# Designing a minibinder for an Mss4-like protein

The target is an Mss4-like protein from Umbelopsis, or possibly one domain of it.

Target sequence: MAEISKFTAFATPTTDLVDATNNTNLYDILCPRDNCRCLVLRKGAATLVKRDPIKPLDESDVPSTNEHFWHVGDMMDFDNVGFSKTVGDTKFLSCADCDVGPLGYHNIAHQPKEYLISIDCARYRPRN

Starting 67-residue minibinder: QRRRSIITIVVRYRRRKNKYGGGGFYFFKKKERNLSKKEKLLLKIIYKIIEYIILNDIPAIIIVIIQ

This is the structural model for those sequences.
Amino acid sequence: MAEISKFTAFATPTTDLVDATNNTNLYDILCPRDNCRCLVLRKGAATLVKRDPIKPLDESDVPSTNEHFWHVGDMMDFDNVGFSKTVGDTKFLSCADCDVGPLGYHNIAHQPKEYLISIDCARYRPRN
Amino acid sequence: QRRRSIITIVVRYRRRKNKYGGGGFYFFKKKERNLSKKEKLLLKIIYKIIEYIILNDIPAIIIVIIQ
Repeated sequence: MAEISKFTAFATPTTDLVDATNNTNLYDILCPRDNCRCLVLRKGAATLVKRDPIKPLDESDVPSTNEHFWHVGDMMDFDNVGFSKTVGDTKFLSCADCDVGPLGYHNIAHQPKEYLISIDCARYRPRN
Repeated sequence: QRRRSIITIVVRYRRRKNKYGGGGFYFFKKKERNLSKKEKLLLKIIYKIIEYIILNDIPAIIIVIIQ
């Protein structure tokens, strides 16, 4: 019954996906893969921020160019997530269950610590 | 009277698909319910240890169960 949507299904995603009073996600944030959909971040767990897009890892695998991200300051706020080994200053985030990615990134030099999931690399489900 | 406290956390270092050049961490968090103040303080310490292990690429397996 609960419909899972991509951010483009919303008329104004940066407004429609957040609670206007505290900027937190209104929807559960899920793995983008159709046959996975594991819970990455619960409703209310993250805030929407603007950051540099995910850096390309190689030319054949072009990640999202979207600059909007779900931000958490504590890696323990994730319900399911995978972290790559550090590559340069970056750890790439992926789905813990199916390993799809990159879903986002963590810049190990950035302070205070932050962990970012792209608005484009997730799916959204209502939580009743 | 005993209240039910539920949390399970699993962190595993394992070989991943070669897209990112090798190993990585999988982090699975179960629901947290009915944790006492003392249990929450203990978890803060455990969370810092897990964070350190992941951020420094230290191979480890960590399983936390609170009842």

The target's site includes a short helix (M75–D77), a strand (N80–S84) and neighboring strands and loops. All structures and binding outcomes here are computed predictions rather than experimental measurements. Residues belong to the binder unless marked as the target's.

## Y20F and F25K

Problem: What happens when loop Y20 loses its hydroxyl and second-strand F25 becomes lysine?

Solution: Predicted binding is reduced, so the start remains the running best. F20 loses packing against target L57. As the pose shifts, position 25 trades backbone pairing with target F83 for a salt bridge to target D99. Either mutation could be responsible.

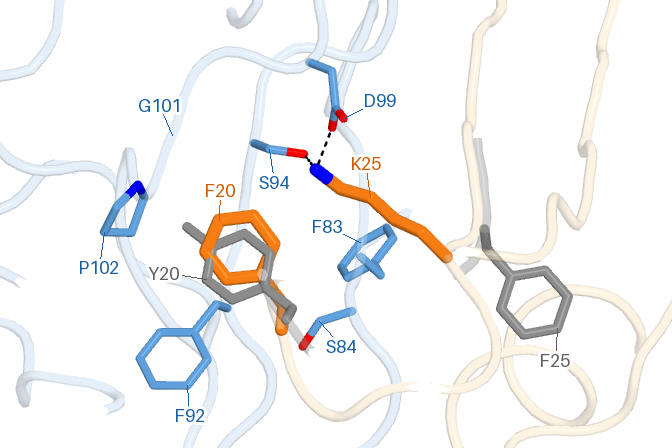
Y20F and F25K (old side chains gray, new orange) with target F83, F92 and D99 (blue). Dashes in these pictures mark polar contacts in a single prediction; the text follows the consensus of the predictions, so the two can differ.

## Y20R, F27Y and L55F

Problem: How do these loop, strand and helix mutations fare together?

Solution: They reduce predicted binding. R20 retains much of tyrosine's packing and adds a salt bridge to target D61. However, Y27 loses target F78, and F55 loses leucine's packing against target M75, K91 and K113, perhaps outweighing that gain.

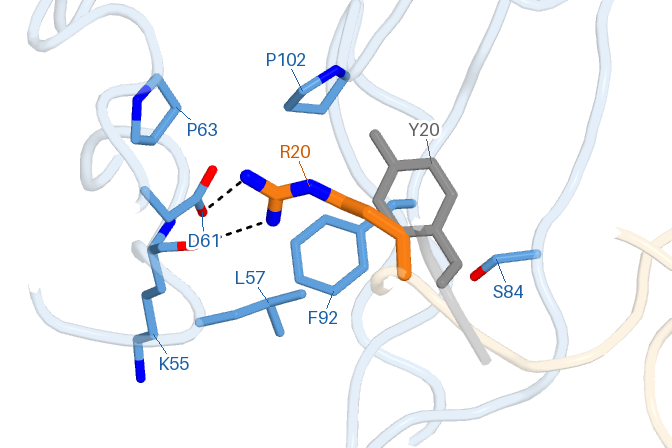
Y20R with target L57, D61 and F92.

## R14Q, K31F and L55I

Problem: What follows from removing two strand charges and placing isoleucine in the helix?

Solution: Predicted binding is reduced. Positions 14 and 31 lose marginal contacts with target A96 and R42, respectively. I55 keeps target M75 but no longer reaches target K91 or K113.

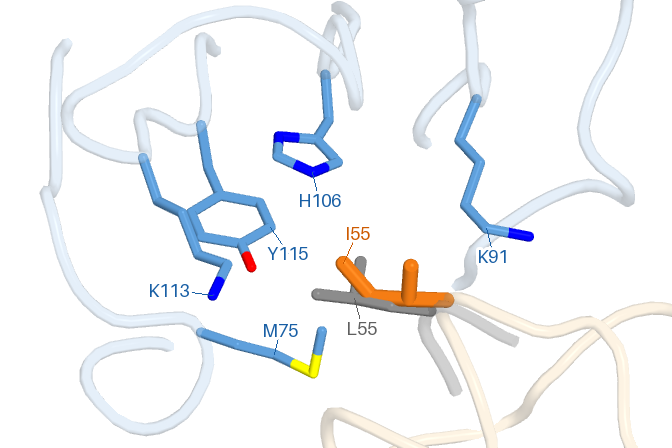
L55I with target M75, K91 and K113.

## K19G and L55V

Problem: Does shrinking loop K19 and helix L55 matter?

Solution: Predicted binding is essentially unchanged, and the running best stays. K19's salt bridge to target D61 and most of L55's packing disappear. New salt bridges, R14 to target D99 and E51 to target K113, may compensate.

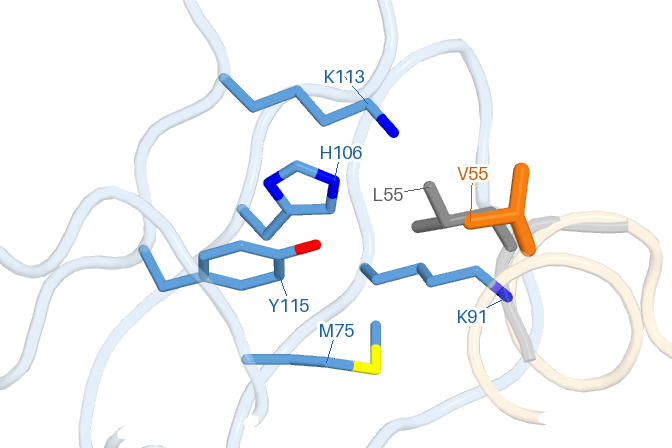
L55V with target M75, K91 and K113.

## V10T and L41K

Problem: What do polar replacements for strand V10 and helix L41 do?

Solution: Predicted binding is improved, and both carry forward. Neither position consistently touches the target before or after, so the contacts do not explain the gain.

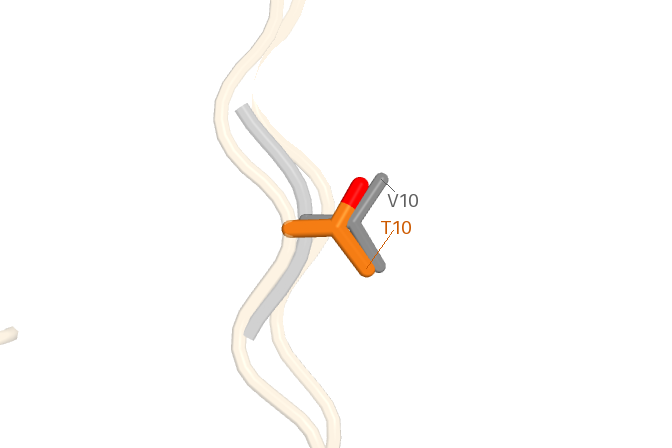
V10T, with no target residue close enough to draw.

## F25V, F27Y and E51K

Problem: How do two strand mutations combine with a charge reversal in the helix?

Solution: They improve predicted binding, giving a new running best. K51 forms a salt bridge with target D74, plausibly suiting that acidic neighbor better than glutamate. The pose shifts: V25 rests against target G82, while Y26 takes over backbone pairing with target F83. Position 27 leaves target M76, F78 and V81 for target A96 and D99, hydrogen-bonding to the latter. No mutation can be credited alone.

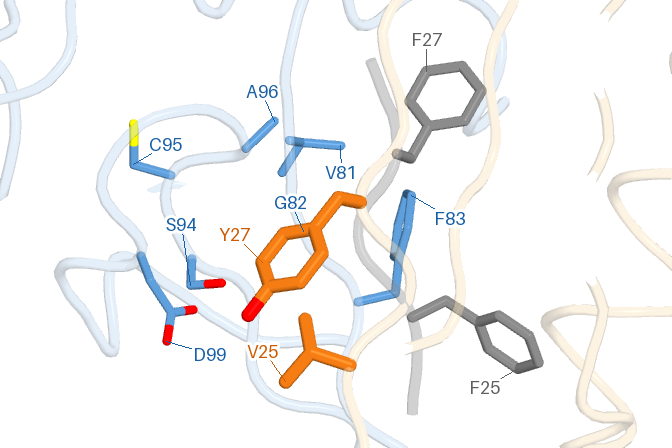
F27Y and F25V with target G82, A96 and D99, the old binder overlaid on the new pose.

## Y13M and K29Q

Problem: What if the strands give up an aromatic ring and a positive charge?

Solution: Predicted binding is greatly reduced. M13 still contacts target K85. Neutral Q29 replaces a salt bridge to target D97 with hydrogen bonds to target N80 and D97, while K19 loses target D99. Poorer charge pairing with this acidic loop may contribute.

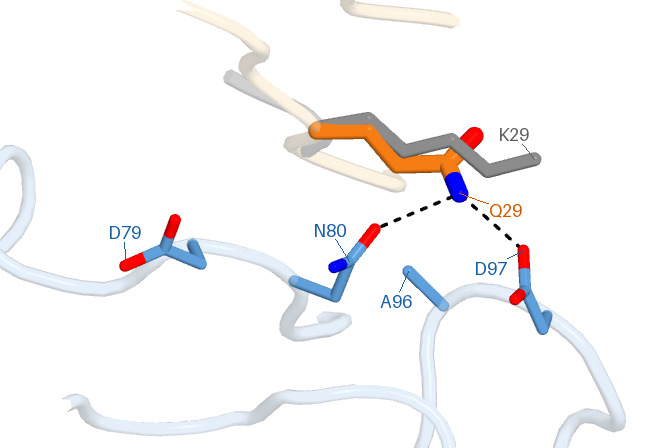
K29Q with target N80, A96 and D97.

## Y20V and D57Y

Problem: How does this pair of loop mutations fare?

Solution: Predicted binding is sharply reduced. Previously, Y20 lay against target L57 and F92, and D57 formed a salt bridge with target K91. The variant cannot be placed reliably, so its contacts are unknown.

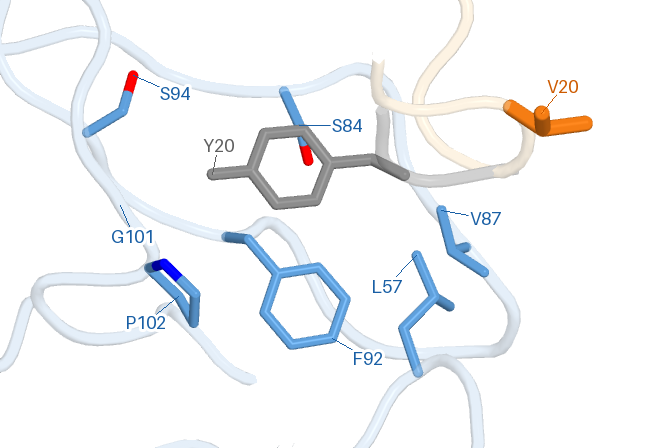
Y20V overlaid on the earlier pose, with target L57, S84 and F92.

## Y13I and G24A

Problem: What comes of isoleucine in the first strand and an added methyl in the second?

Solution: The pair greatly reduces predicted binding. I13 loses target K85, and position 24 switches backbone partners from target K85 to target F83 as the pose shifts. Glycine may better accommodate the previous strand alignment.

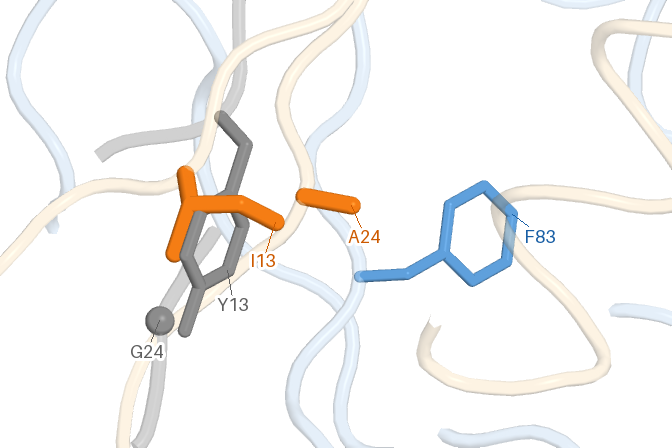
G24A and Y13I with target F83, the old binder overlaid on the new pose.

## K19N and I50L

Problem: What results from neutralizing loop K19 and reshaping helix I50?

Solution: Predicted binding is about unchanged, and neither mutation is kept. L50 preserves packing against target M76. N19 loses the bonds to target D99, perhaps offset by new contacts from R16 and Y20.

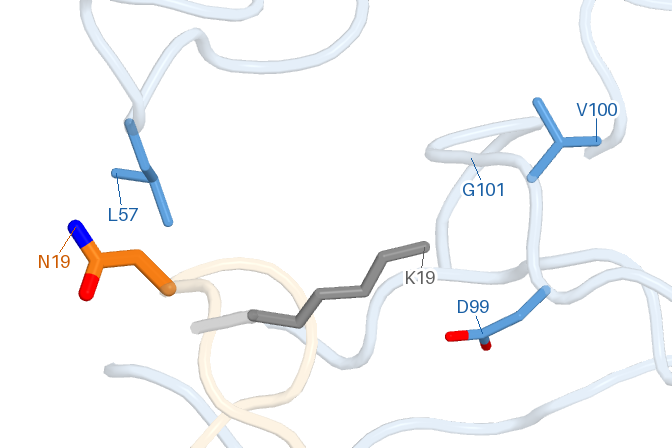
K19N with target L57 and D99.

## K51F and D57E

Problem: How does an aromatic helix residue work alongside a longer loop acid?

Solution: Predicted binding is greatly reduced. E57 keeps aspartate's contacts with target K85, T86 and K91. F51 still touches target M75 but forfeits the salt bridge to target D74, making it the likelier cause.

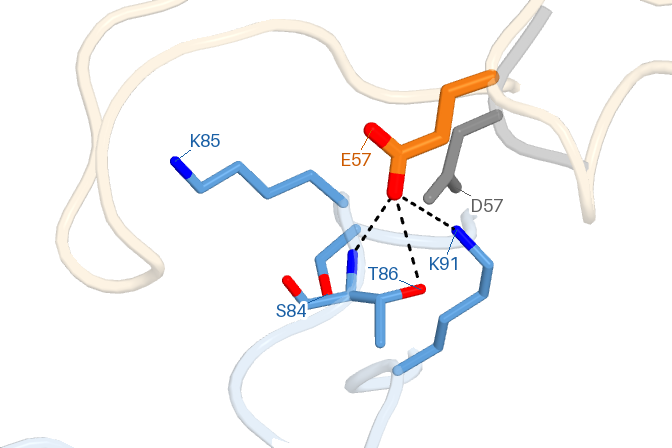
D57E with target K85, T86 and K91.

## K51H and L55M

Problem: What do histidine and methionine do in the helix?

Solution: They strongly reduce predicted binding. Histidine, usually neutral, hydrogen-bonds to target Y115 but loses the salt bridge to target D74. M55 leaves target M75 and K113 for target K91, H106 and Y115. The lost charge may again matter.

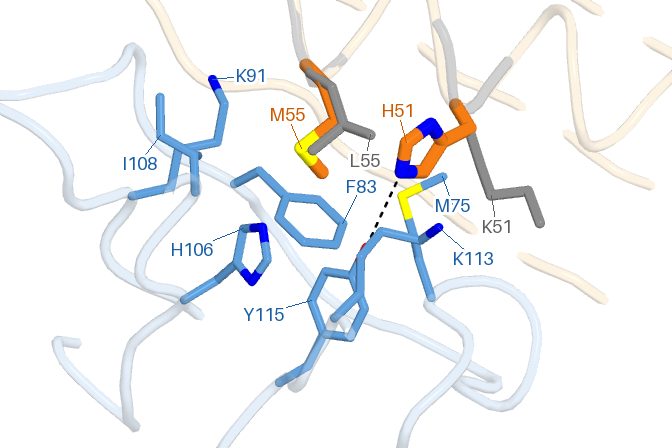
L55M and K51H with target M75, H106 and Y115.

## Y26H, Y27F and K51R

Problem: What if both second-strand tyrosines change and helix K51 becomes arginine?

Solution: Predicted binding is greatly reduced. R51 preserves the salt bridge to target D74, which points toward the strand as the cause. H26 loses backbone pairing with target F83, while F27, lacking a hydroxyl, leaves target D99 for the hydrophobic patch around target M76.

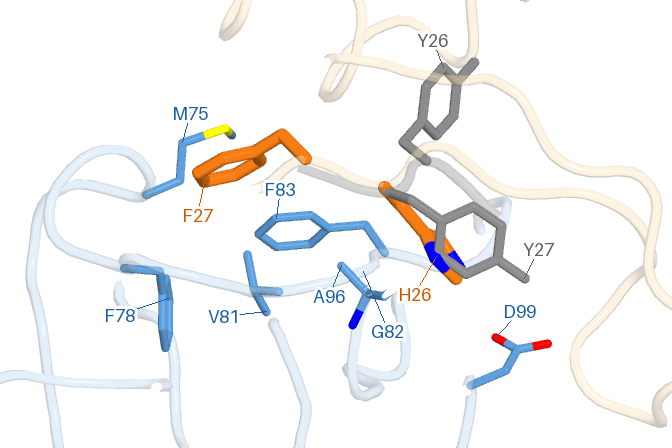
Y27F and Y26H with target F78, F83 and D99.

## V11L and L55E

Problem: What follows from enlarging strand V11 and making helix L55 acidic?

Solution: Predicted binding is improved, and this variant becomes the running best. Neither residue at 11 steadily contacts the target. E55 keeps target M75 but loses packing against target K113. Glutamate might suit the nearby target lysines, yet it forms no salt bridge, so the reason remains unclear.

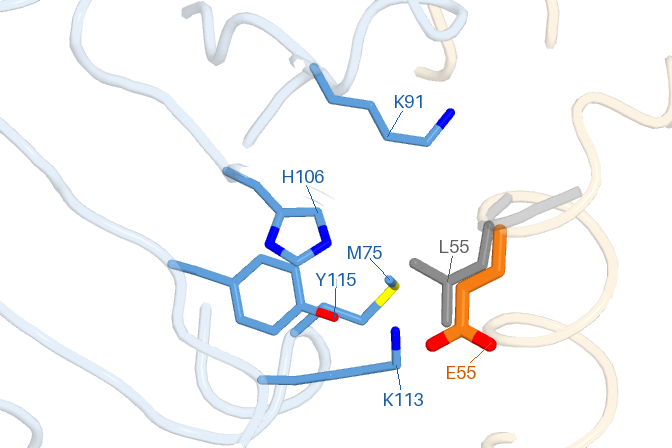
L55E with target M75, K91 and K113.

## F28I and K30A

Problem: How do two smaller side chains perform in the second strand?

Solution: Predicted binding is sharply reduced. Both retain backbone pairing, and I28 adds packing against target M75 and F83. A30, however, loses lysine's hydrogen bond to the target M76 backbone and its packing against target D79, suggesting that backbone pairing alone is insufficient.

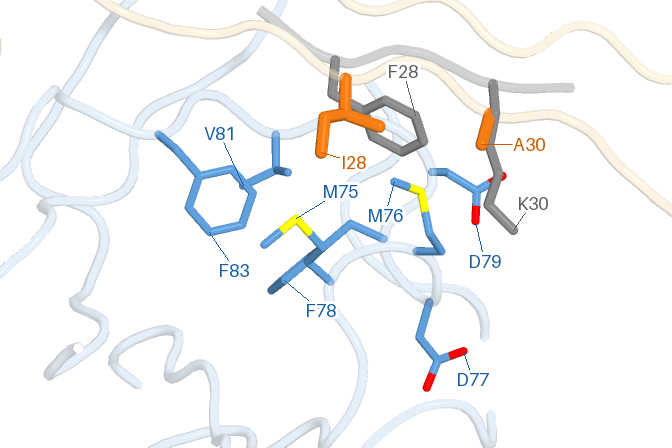
F28I and K30A with target M76, D79 and V81.

## G23E and D57Y

Problem: What happens when one loop gains an acid and another loses one?

Solution: This reduces predicted binding. E23, like glycine, only grazes target K85. Y57 still contacts target K85 and T86 but cannot form the salt bridge to target K91, a plausible cost.

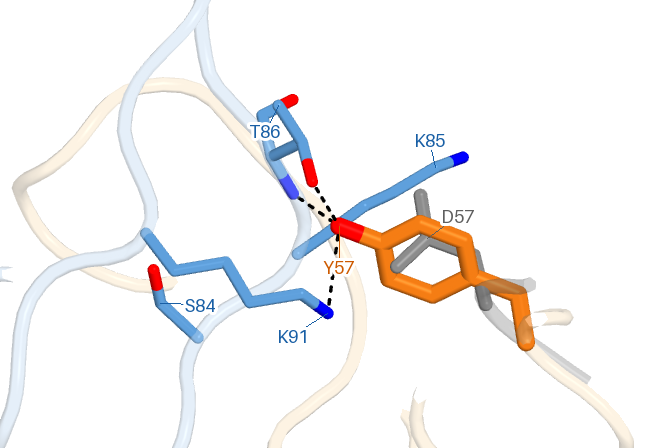
D57Y with target K85, T86 and K91.

## Y27P and F28W

Problem: How does the second strand respond to proline and tryptophan?

Solution: Predicted binding is reduced. W28 extends packing to target F78, V81 and F83, but P27 loses tyrosine's hydrogen bond to target D99. Proline may also strain the strand.

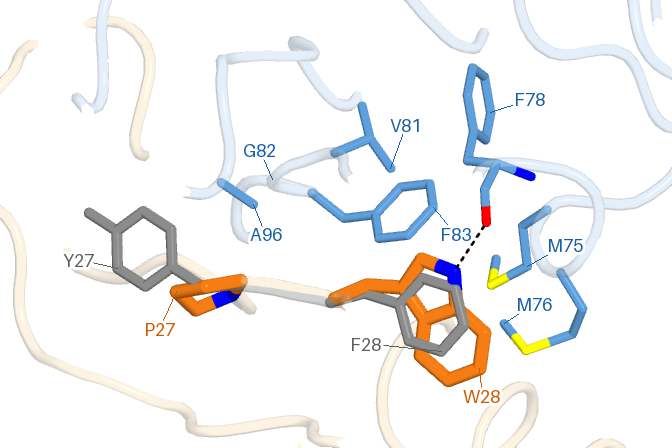
F28W and Y27P with target M76, F78 and A96.

## Y20M and Y26P

Problem: What results from replacing a loop tyrosine and a strand tyrosine?

Solution: Predicted binding is greatly reduced. M20 keeps target L57 but loses target F92, G101 and P102. P26 retains a backbone hydrogen bond to target F83 without packing against it. Losing either ring could explain the decline.

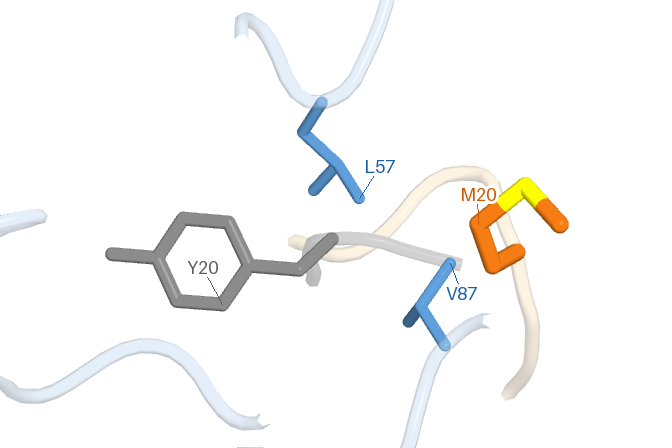
Y20M with target L57 and V87, the old binder overlaid on the new pose.

## What this target wants

The overall best carries V10T, V11L, F25V, F27Y, L41K, E51K and L55E, and its predicted binding is greatly improved over the start, with a confidently modelled interface.

Final sequence: QRRRSIITITLRYRRRKNKYGGGGVYYFKKKERNLSKKEKKLLKIIYKIIKYIIENDIPAIIIVIIQ

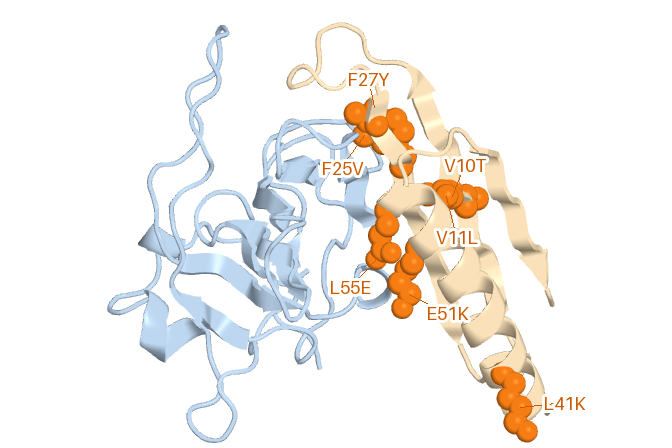
The final complex, with the target pale blue, the binder pale orange and mutated side chains as orange spheres.

The predictions favor a strand whose G24, Y26, F28 and K30 pair with the backbone of target K85, F83, V81 and D79, respectively. Aromatic and aliphatic side chains supply packing: F28, Y47 and I50 cover target M76, I54 meets target M75 and F83, and Y20 lies against target L57 and F92.

Around this core, they favor complementary polar groups: K51 for target D74, K29 for target D97, D57 for target K91 and tyrosine at 27 for target D99. Positions 19 and 50 appear more tolerant.

Because mutations come in combinations, individual cautions remain inferences. The predictions argue against placing proline in the pairing strand, enlarging G24, trimming K30, replacing Y13 or Y20, and removing the charges at 29, 51 or 57.